# A helical minibinder on the strands of a Streptacidiphilus oxidase

The binder, a 67-residue helical miniprotein, covered a stretch of beta strands and adjoining loops on a pyridoxamine 5'-phosphate oxidase family protein from Streptacidiphilus. This surface was largely nonpolar in the middle, with a protruding loop at one end and histidine and arginine side chains at the other. All structures and binding effects described here were computed, not measured.

Target sequence: MTTLPAQHLDRADALDLLATARTGRVIYTVAAMPAVWPSFFQVAPDGGVLLRTPAGSEPARAVGGTLVAFEADRLDDDGGGWCVTLLGRAVVSAGDGATGAVEIHILPEAVHGRLFPALADG

Starting binder: MEELSPEERKELEKIAKFFKKHMEKTYNAGNEEGKKIFLDLVRTSPTLRLAKAHFPEFAEIVKKFEN

Predicted starting complex, target first:
């Protein structure tokens, strides 16, 4: 079966696609142990990722000031979709003092995205 | 093998270096649970699969995880 090649997206197009998703995953390490933390997120005005997590959670304690990866995708049954990976330093800030949540902002230091066209009739 | 534009290669290389560095730490620590997690990430991430295809130093660490 022949597939159409995936198309590299420039940063703006990759971030536009990323903004259409509601969930992704933060990828980081603690003491040589990788962690994959799923989360709801939004794309920030600077093109980075904003997410909220409980103040006591592992990412809230582990990621501040460190480089982390974030990834989201949509892959359809017809082969179409996209995948975006973002790499950047995480900034952890207190949320509302009453809620027990923090905000994590991952800066957009590297962004890679590809669009997968749907397979031709198959 | 699909060609990378200079711009795509630059961004993908930063991501590949991040993963290579952390995978090396996991491998050298003998962290078997961590090895399984990184291998699963490479198998399920189109970005990391592309990086493996284009960056031999990244492909080498992935190969160690597969063996």

Each variant was compared with the parent sequence, the best design up to that point.

## The two ends of the interface

The first variant put asparagine in place of Ser5, glutamate in place of Ala29, leucine in place of Ile37 and arginine in place of Leu50. Ser5 and Ala29 had grazed the target, Ile37 had rested on its Met33 and Pro34, and Leu50 on its Arg114. Computed binding fell sharply, leaving no reliable pose. Arg50 may have repelled Arg114, though no substitution was isolated.

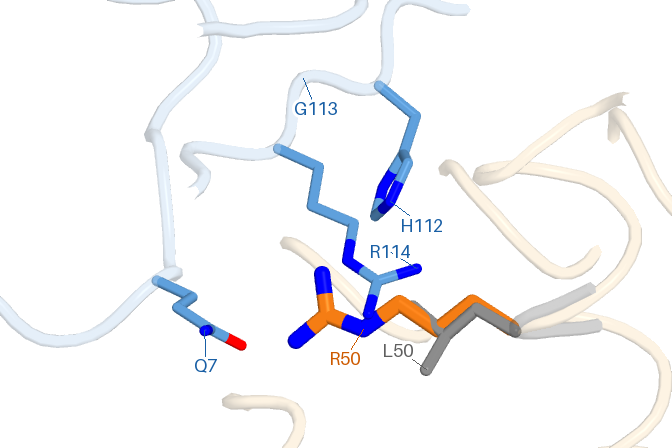
Arginine in place of Leu50 near target His112 and Arg114, with the old side chain gray, the new one orange and target residues blue. Throughout, dashed lines are the polar contacts of just the one model drawn; the text counts only contacts that most of the models share.

Next came leucine alone in place of Ala29, which had brushed the target's Ala32. The predicted loss was large. Leu29 packed on Ala32, while the binder's Asn31 lost its hydrogen bond to that residue's backbone. Crowding was possible, but these small changes hardly explained the drop.

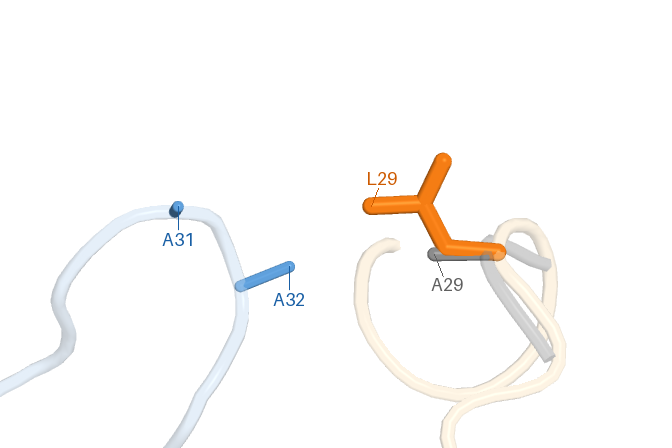
Leucine in place of Ala29, beside target Ala31 and Ala32.

Another variant had glycine in place of Ser5, lysine in place of Glu8, leucine in place of Asn31 and isoleucine in place of Leu50. Glu8, on the first helix, had packed on the target's His8 and His112, hydrogen-bonded to His112 and formed a salt bridge with Arg114. The ranking hardly moved. Lys8 paired with the target's Asp10 instead, perhaps compensating, and Leu31 lay against its Ala32 and Met33.

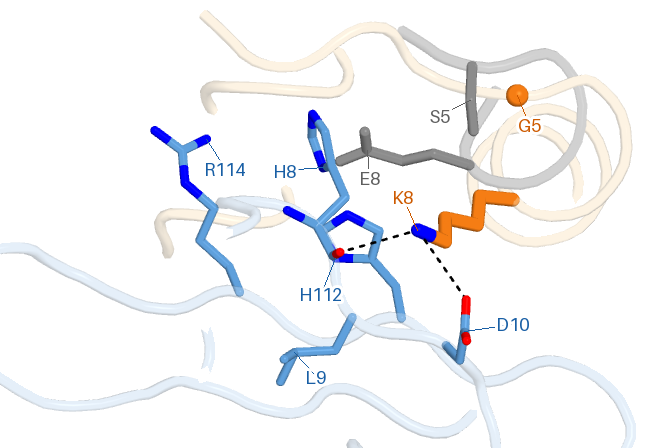
Lysine in place of Glu8 and glycine in place of Ser5, with target His8, Asp10, His112 and Arg114.

## The first helix across the strands

Glutamate was tried in place of Phe19, whose ring had covered the target's Ile27 and Ala69. This was predicted to impair binding severely, and no dependable pose emerged. Burying a charge against nonpolar side chains probably cost too much.

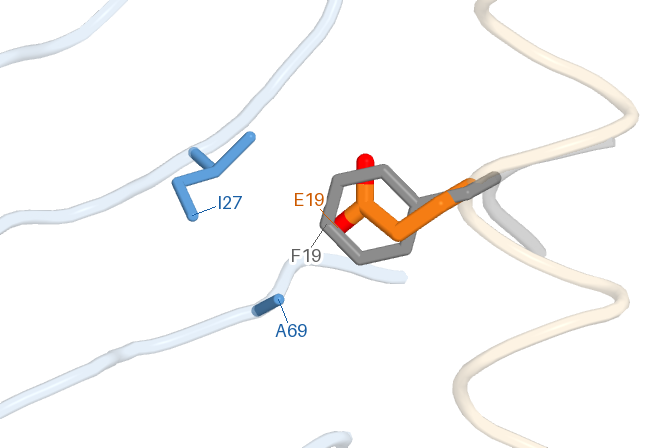
Glutamate in place of Phe19, near target Ile27 and Ala69.

Methionine in place of Glu2, serine in place of Glu3, isoleucine in place of Glu8 and tyrosine in place of Phe18 came together. The glutamates had all paired with or brushed the target's Arg114, and Phe18 had packed on its Leu67, Val68, Ala69 and Leu87. The variant ranked far lower and could not be placed confidently. Lost charge pairing or a buried hydroxyl could have been responsible.

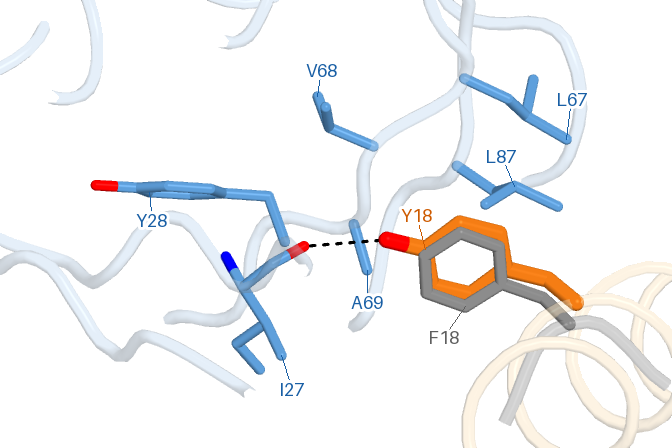
Tyrosine in place of Phe18, among target Leu67, Val68, Ala69 and Leu87.

Glutamine in place of Glu8 changed only the residue that linked the target's His112 and Arg114. Computed binding went down steeply. Gln8 touched the target's His8 and hydrogen-bonded to its Leu9 backbone, but let go of His112 and Arg114. Since the lysine variant had found another charged partner, a salt bridge from this position seemed to matter.

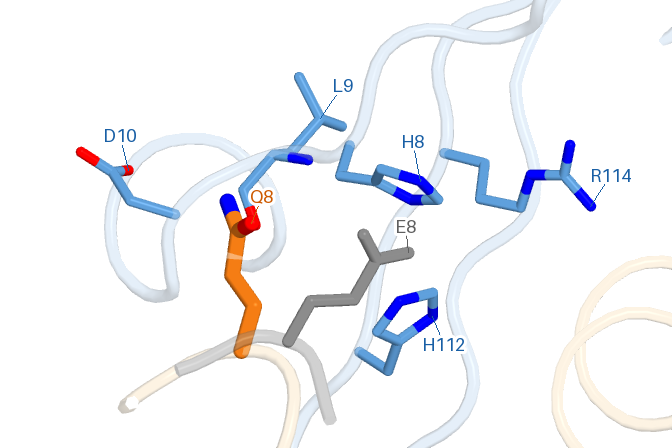
Glutamine in place of Glu8, with target His8, Leu9, His112 and Arg114.

The next variant combined arginine in place of Glu8, leucine in place of Phe18, aspartate in place of Glu33 and glycine in place of Phe38. On the second helix, Glu33 had touched the target's Met33, and Phe38 its Thr29 and Pro34. A large predicted loss followed, with no trustworthy pose. Removing both rings plausibly left too little nonpolar packing.

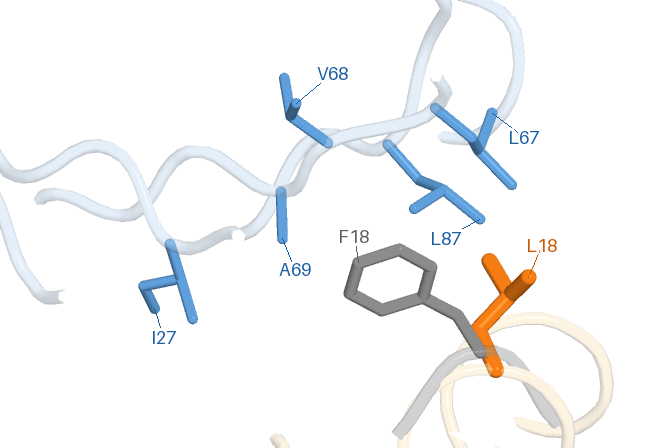
Leucine in place of Phe18, overlaid on the earlier pose near target Leu67, Ala69 and Leu87.

Serine went in place of Glu11, which had formed a salt bridge with the target's Arg11, packed on its Ala110 and hydrogen-bonded to its Val111 backbone. This was predicted to improve binding, and the variant became the parent sequence. Ser11 kept only the hydrogen bond. A neutral side chain may have suited this strand better, with the target's acidic Glu109 nearby.

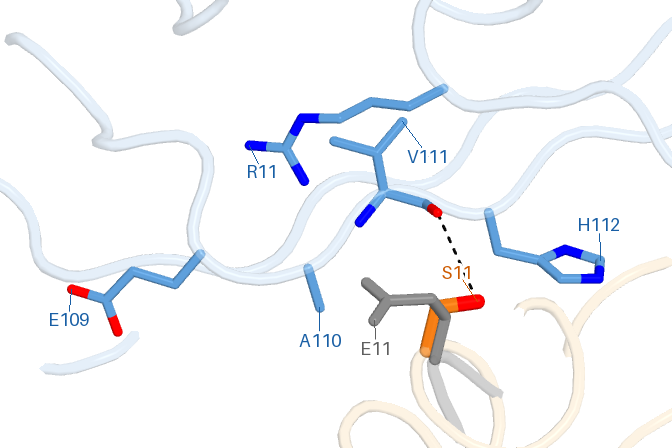
Serine in place of Glu11, with target Arg11, Glu109, Ala110 and Val111.

Tyrosine in place of Glu7, threonine in place of Glu8, valine in place of Phe18 and methionine in place of Arg49 followed. Glu7 and Arg49 had been peripheral, whereas Glu8 and Phe18 had held their charged and nonpolar contacts. The design ranked much lower, its pose uncertain. Shortening those two side chains was the likeliest cause.

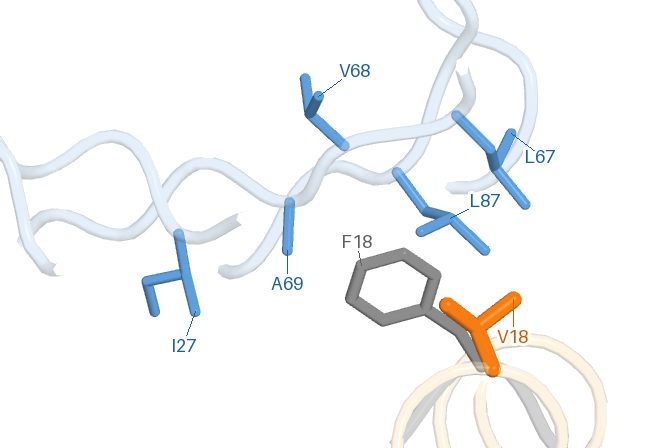
Valine in place of Phe18, overlaid on the earlier pose near target Leu67, Ala69 and Leu87.

## Around the rim

One variant carried isoleucine in place of Ser11, methionine in place of Asn31, tyrosine in place of Glu33 and tyrosine in place of Leu50. The old residues had contacted the target's Val111, Ala32, Met33 and Arg114. Computed binding went down. Tyr50 hydrogen-bonded to Arg114, but Tyr33 only grazed Met33, and Ile11, lacking a polar group, gave up the Val111 hydrogen bond, possibly contributing to the loss.

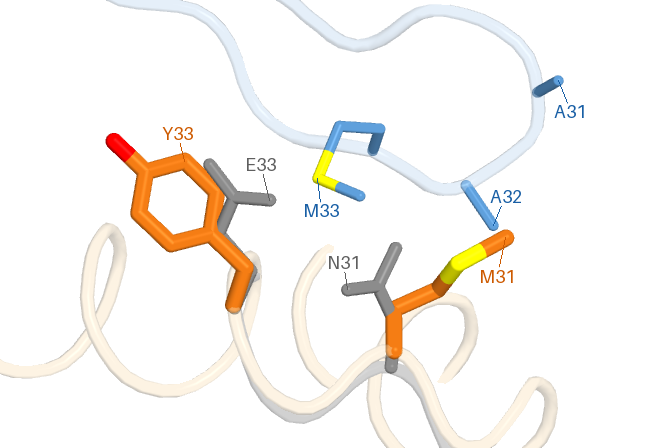
Methionine in place of Asn31 and tyrosine in place of Glu33, beside target Ala32 and Met33.

Glutamine was put in place of His22, which had packed on and hydrogen-bonded to the target's Thr29. Predicted binding held level, and the parent sequence stayed. Gln22 reproduced both interactions, suggesting that an amide could stand in for the ring.

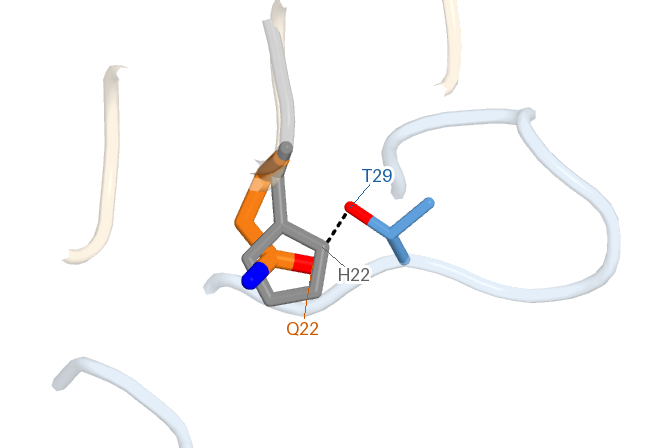
Glutamine in place of His22, next to target Thr29.

Arginine in place of Glu2 was joined by isoleucine in place of Leu12, glutamate in place of Lys25 and tyrosine in place of Leu50. Glu2 and Leu50 had engaged the target's Arg114, Leu12 its His112, and Lys25 had skimmed its Ala32. The result was a predicted loss. Arg2 made no salt bridge, and the unchanged Glu8 slipped off the target's His8 and His112, so this end had probably loosened.

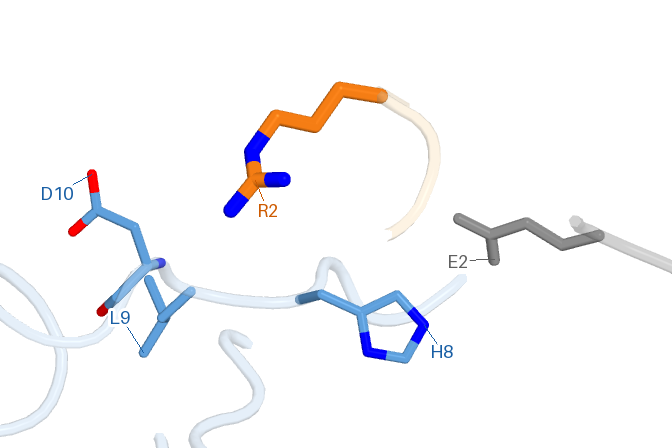
Arginine in place of Glu2 near target His8, Leu9 and Asp10, with the old binder overlaid on the new pose.

Then came proline in place of Met1, glutamine in place of Ser11, alanine in place of Lys25 and leucine in place of Asn31. Met1 and Lys25 had made little or no contact, while Ser11 and Asn31 had hydrogen-bonded to the target's backbone at Val111 and Ala32. The variant ranked higher and took over as the parent sequence. Gln11 kept its hydrogen bond and added packing on Val111, while Leu31 lost its own but packed on the target's Ala32 and Met33. Either could have helped, though neither was tested alone.

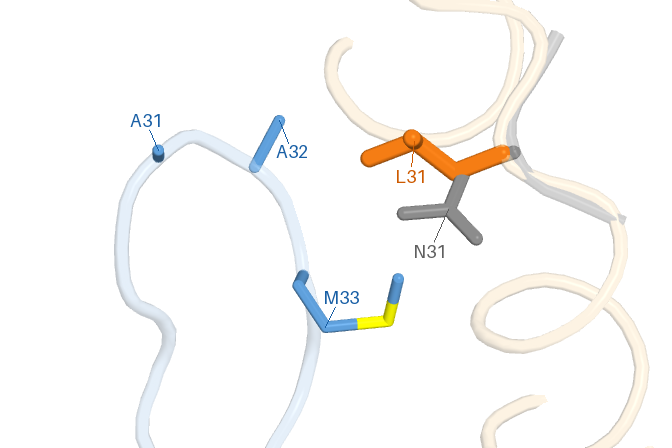
Leucine in place of Asn31, against target Ala32 and Met33.

Glutamate in place of Lys17 altered a residue with no lasting target contact. Computed binding was essentially unchanged, and the substitution was not kept. Glu17 also stayed clear of the target, presumably making its charge unimportant.

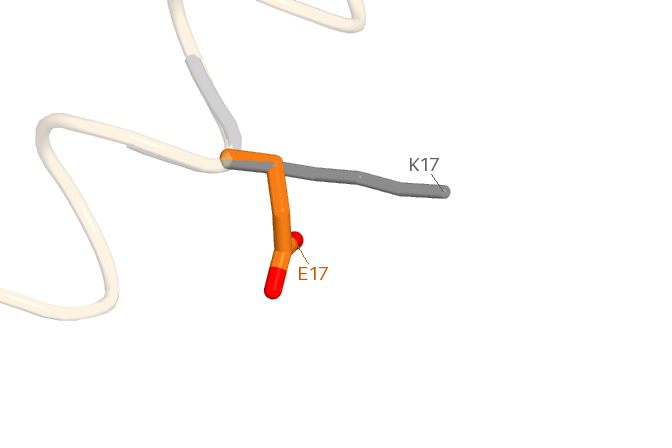
Glutamate in place of Lys17, with no target residue close enough to show.

## The second and third helices

Leucine in place of Glu7, phenylalanine in place of Thr26, arginine in place of Thr47 and glutamate in place of Leu50 were combined. Glu7 and Leu50 had made only glancing contact, but Thr26 had hydrogen-bonded to the target's Ala32 backbone, and Thr47, on the third helix, to its Thr85 and His112. The predicted loss was heavy, with no credible pose. Bulky replacements may not have fitted where the threonines sat.

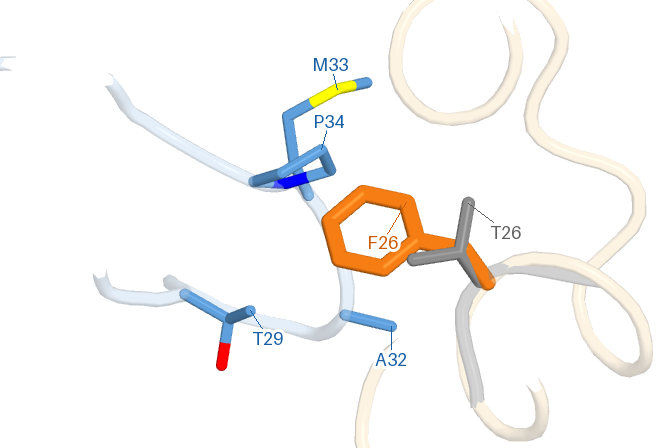
Phenylalanine in place of Thr26, overlaid on the earlier pose near target Thr29, Ala32 and Pro34.

Glycine in place of Glu8 accompanied leucine in place of Ala29, leucine in place of Phe38 and glutamine in place of Leu41. Phe38 had rested on the target's Pro34, and Leu41 on its Ile27 and Val36. The variant ranked far lower and found no convincing pose. Leu29 alone had already caused a large predicted loss, and removing Glu8's salt bridge probably added to it.

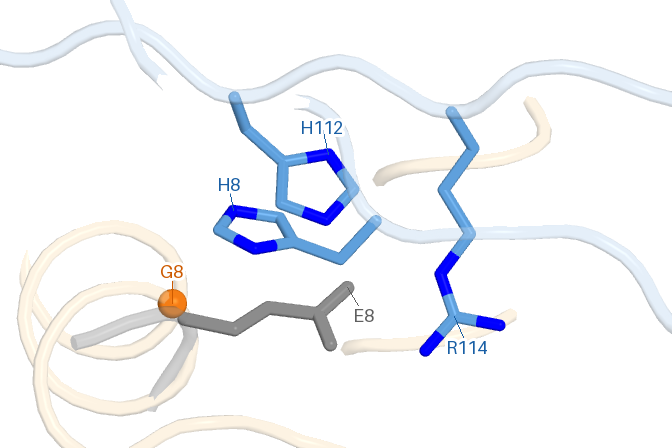
Glycine in place of Glu8, overlaid on the earlier pose near target His8, His112 and Arg114.

Serine was tested in place of Phe38, the ring lying on the target's Pro34. This was predicted to impair binding. Ser38 scarcely reached the proline, which suggested that this spot needed a large nonpolar side chain.

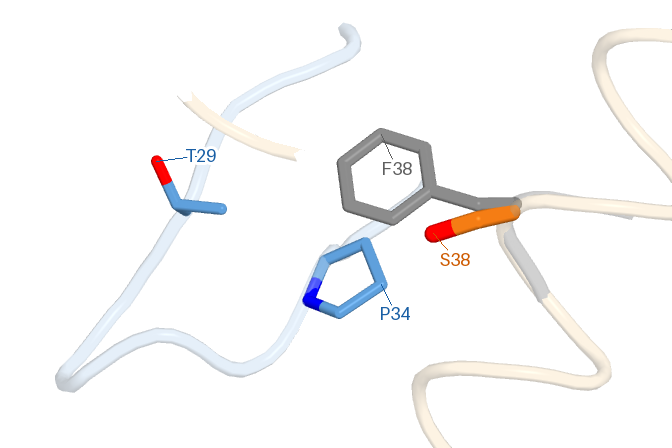
Serine in place of Phe38, near target Thr29 and Pro34.

## What the surface asked for

The best design ranked above the start and had a confidently predicted interface. It carried proline in place of Met1, glutamine in place of Glu11, alanine in place of Lys25 and leucine in place of Asn31.

Final binder: PEELSPEERKQLEKIAKFFKKHMEATYNAGLEEGKKIFLDLVRTSPTLRLAKAHFPEFAEIVKKFEN

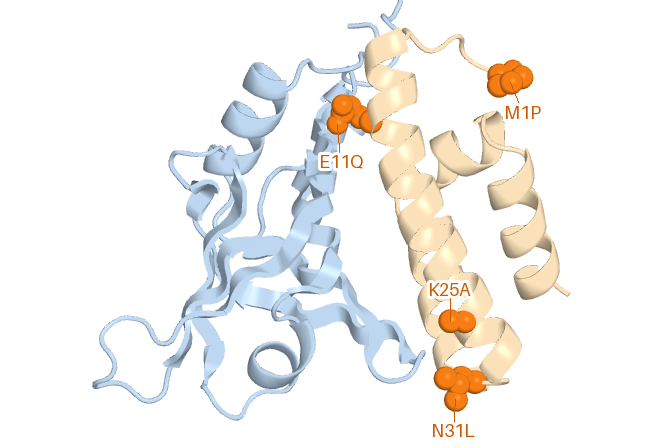
The final complex, with the target pale blue, the binder pale orange and side chains that differ from the start as orange spheres.

The predictions favored a nonpolar center, with the binder's Phe19 on the target's Ile27 and Ala69 and its Phe38 on Pro34. Binder Phe18 and Leu41 completed that packing, and Thr26 and Thr47 supplied hydrogen bonds, although these were only ever changed alongside other positions.

At the edges, they favored binder Glu8 facing the target's His112 and Arg114, a neutral polar residue at position 11 to meet the Val111 backbone, and histidine or glutamine at 22 for Thr29. Leucine suited position 31, and 17 accepted either charge. The substitutions to avoid, as modelled, were an acid at binder position 19, glutamine at 8, a bulky leucine at 29 and a small polar residue at 38.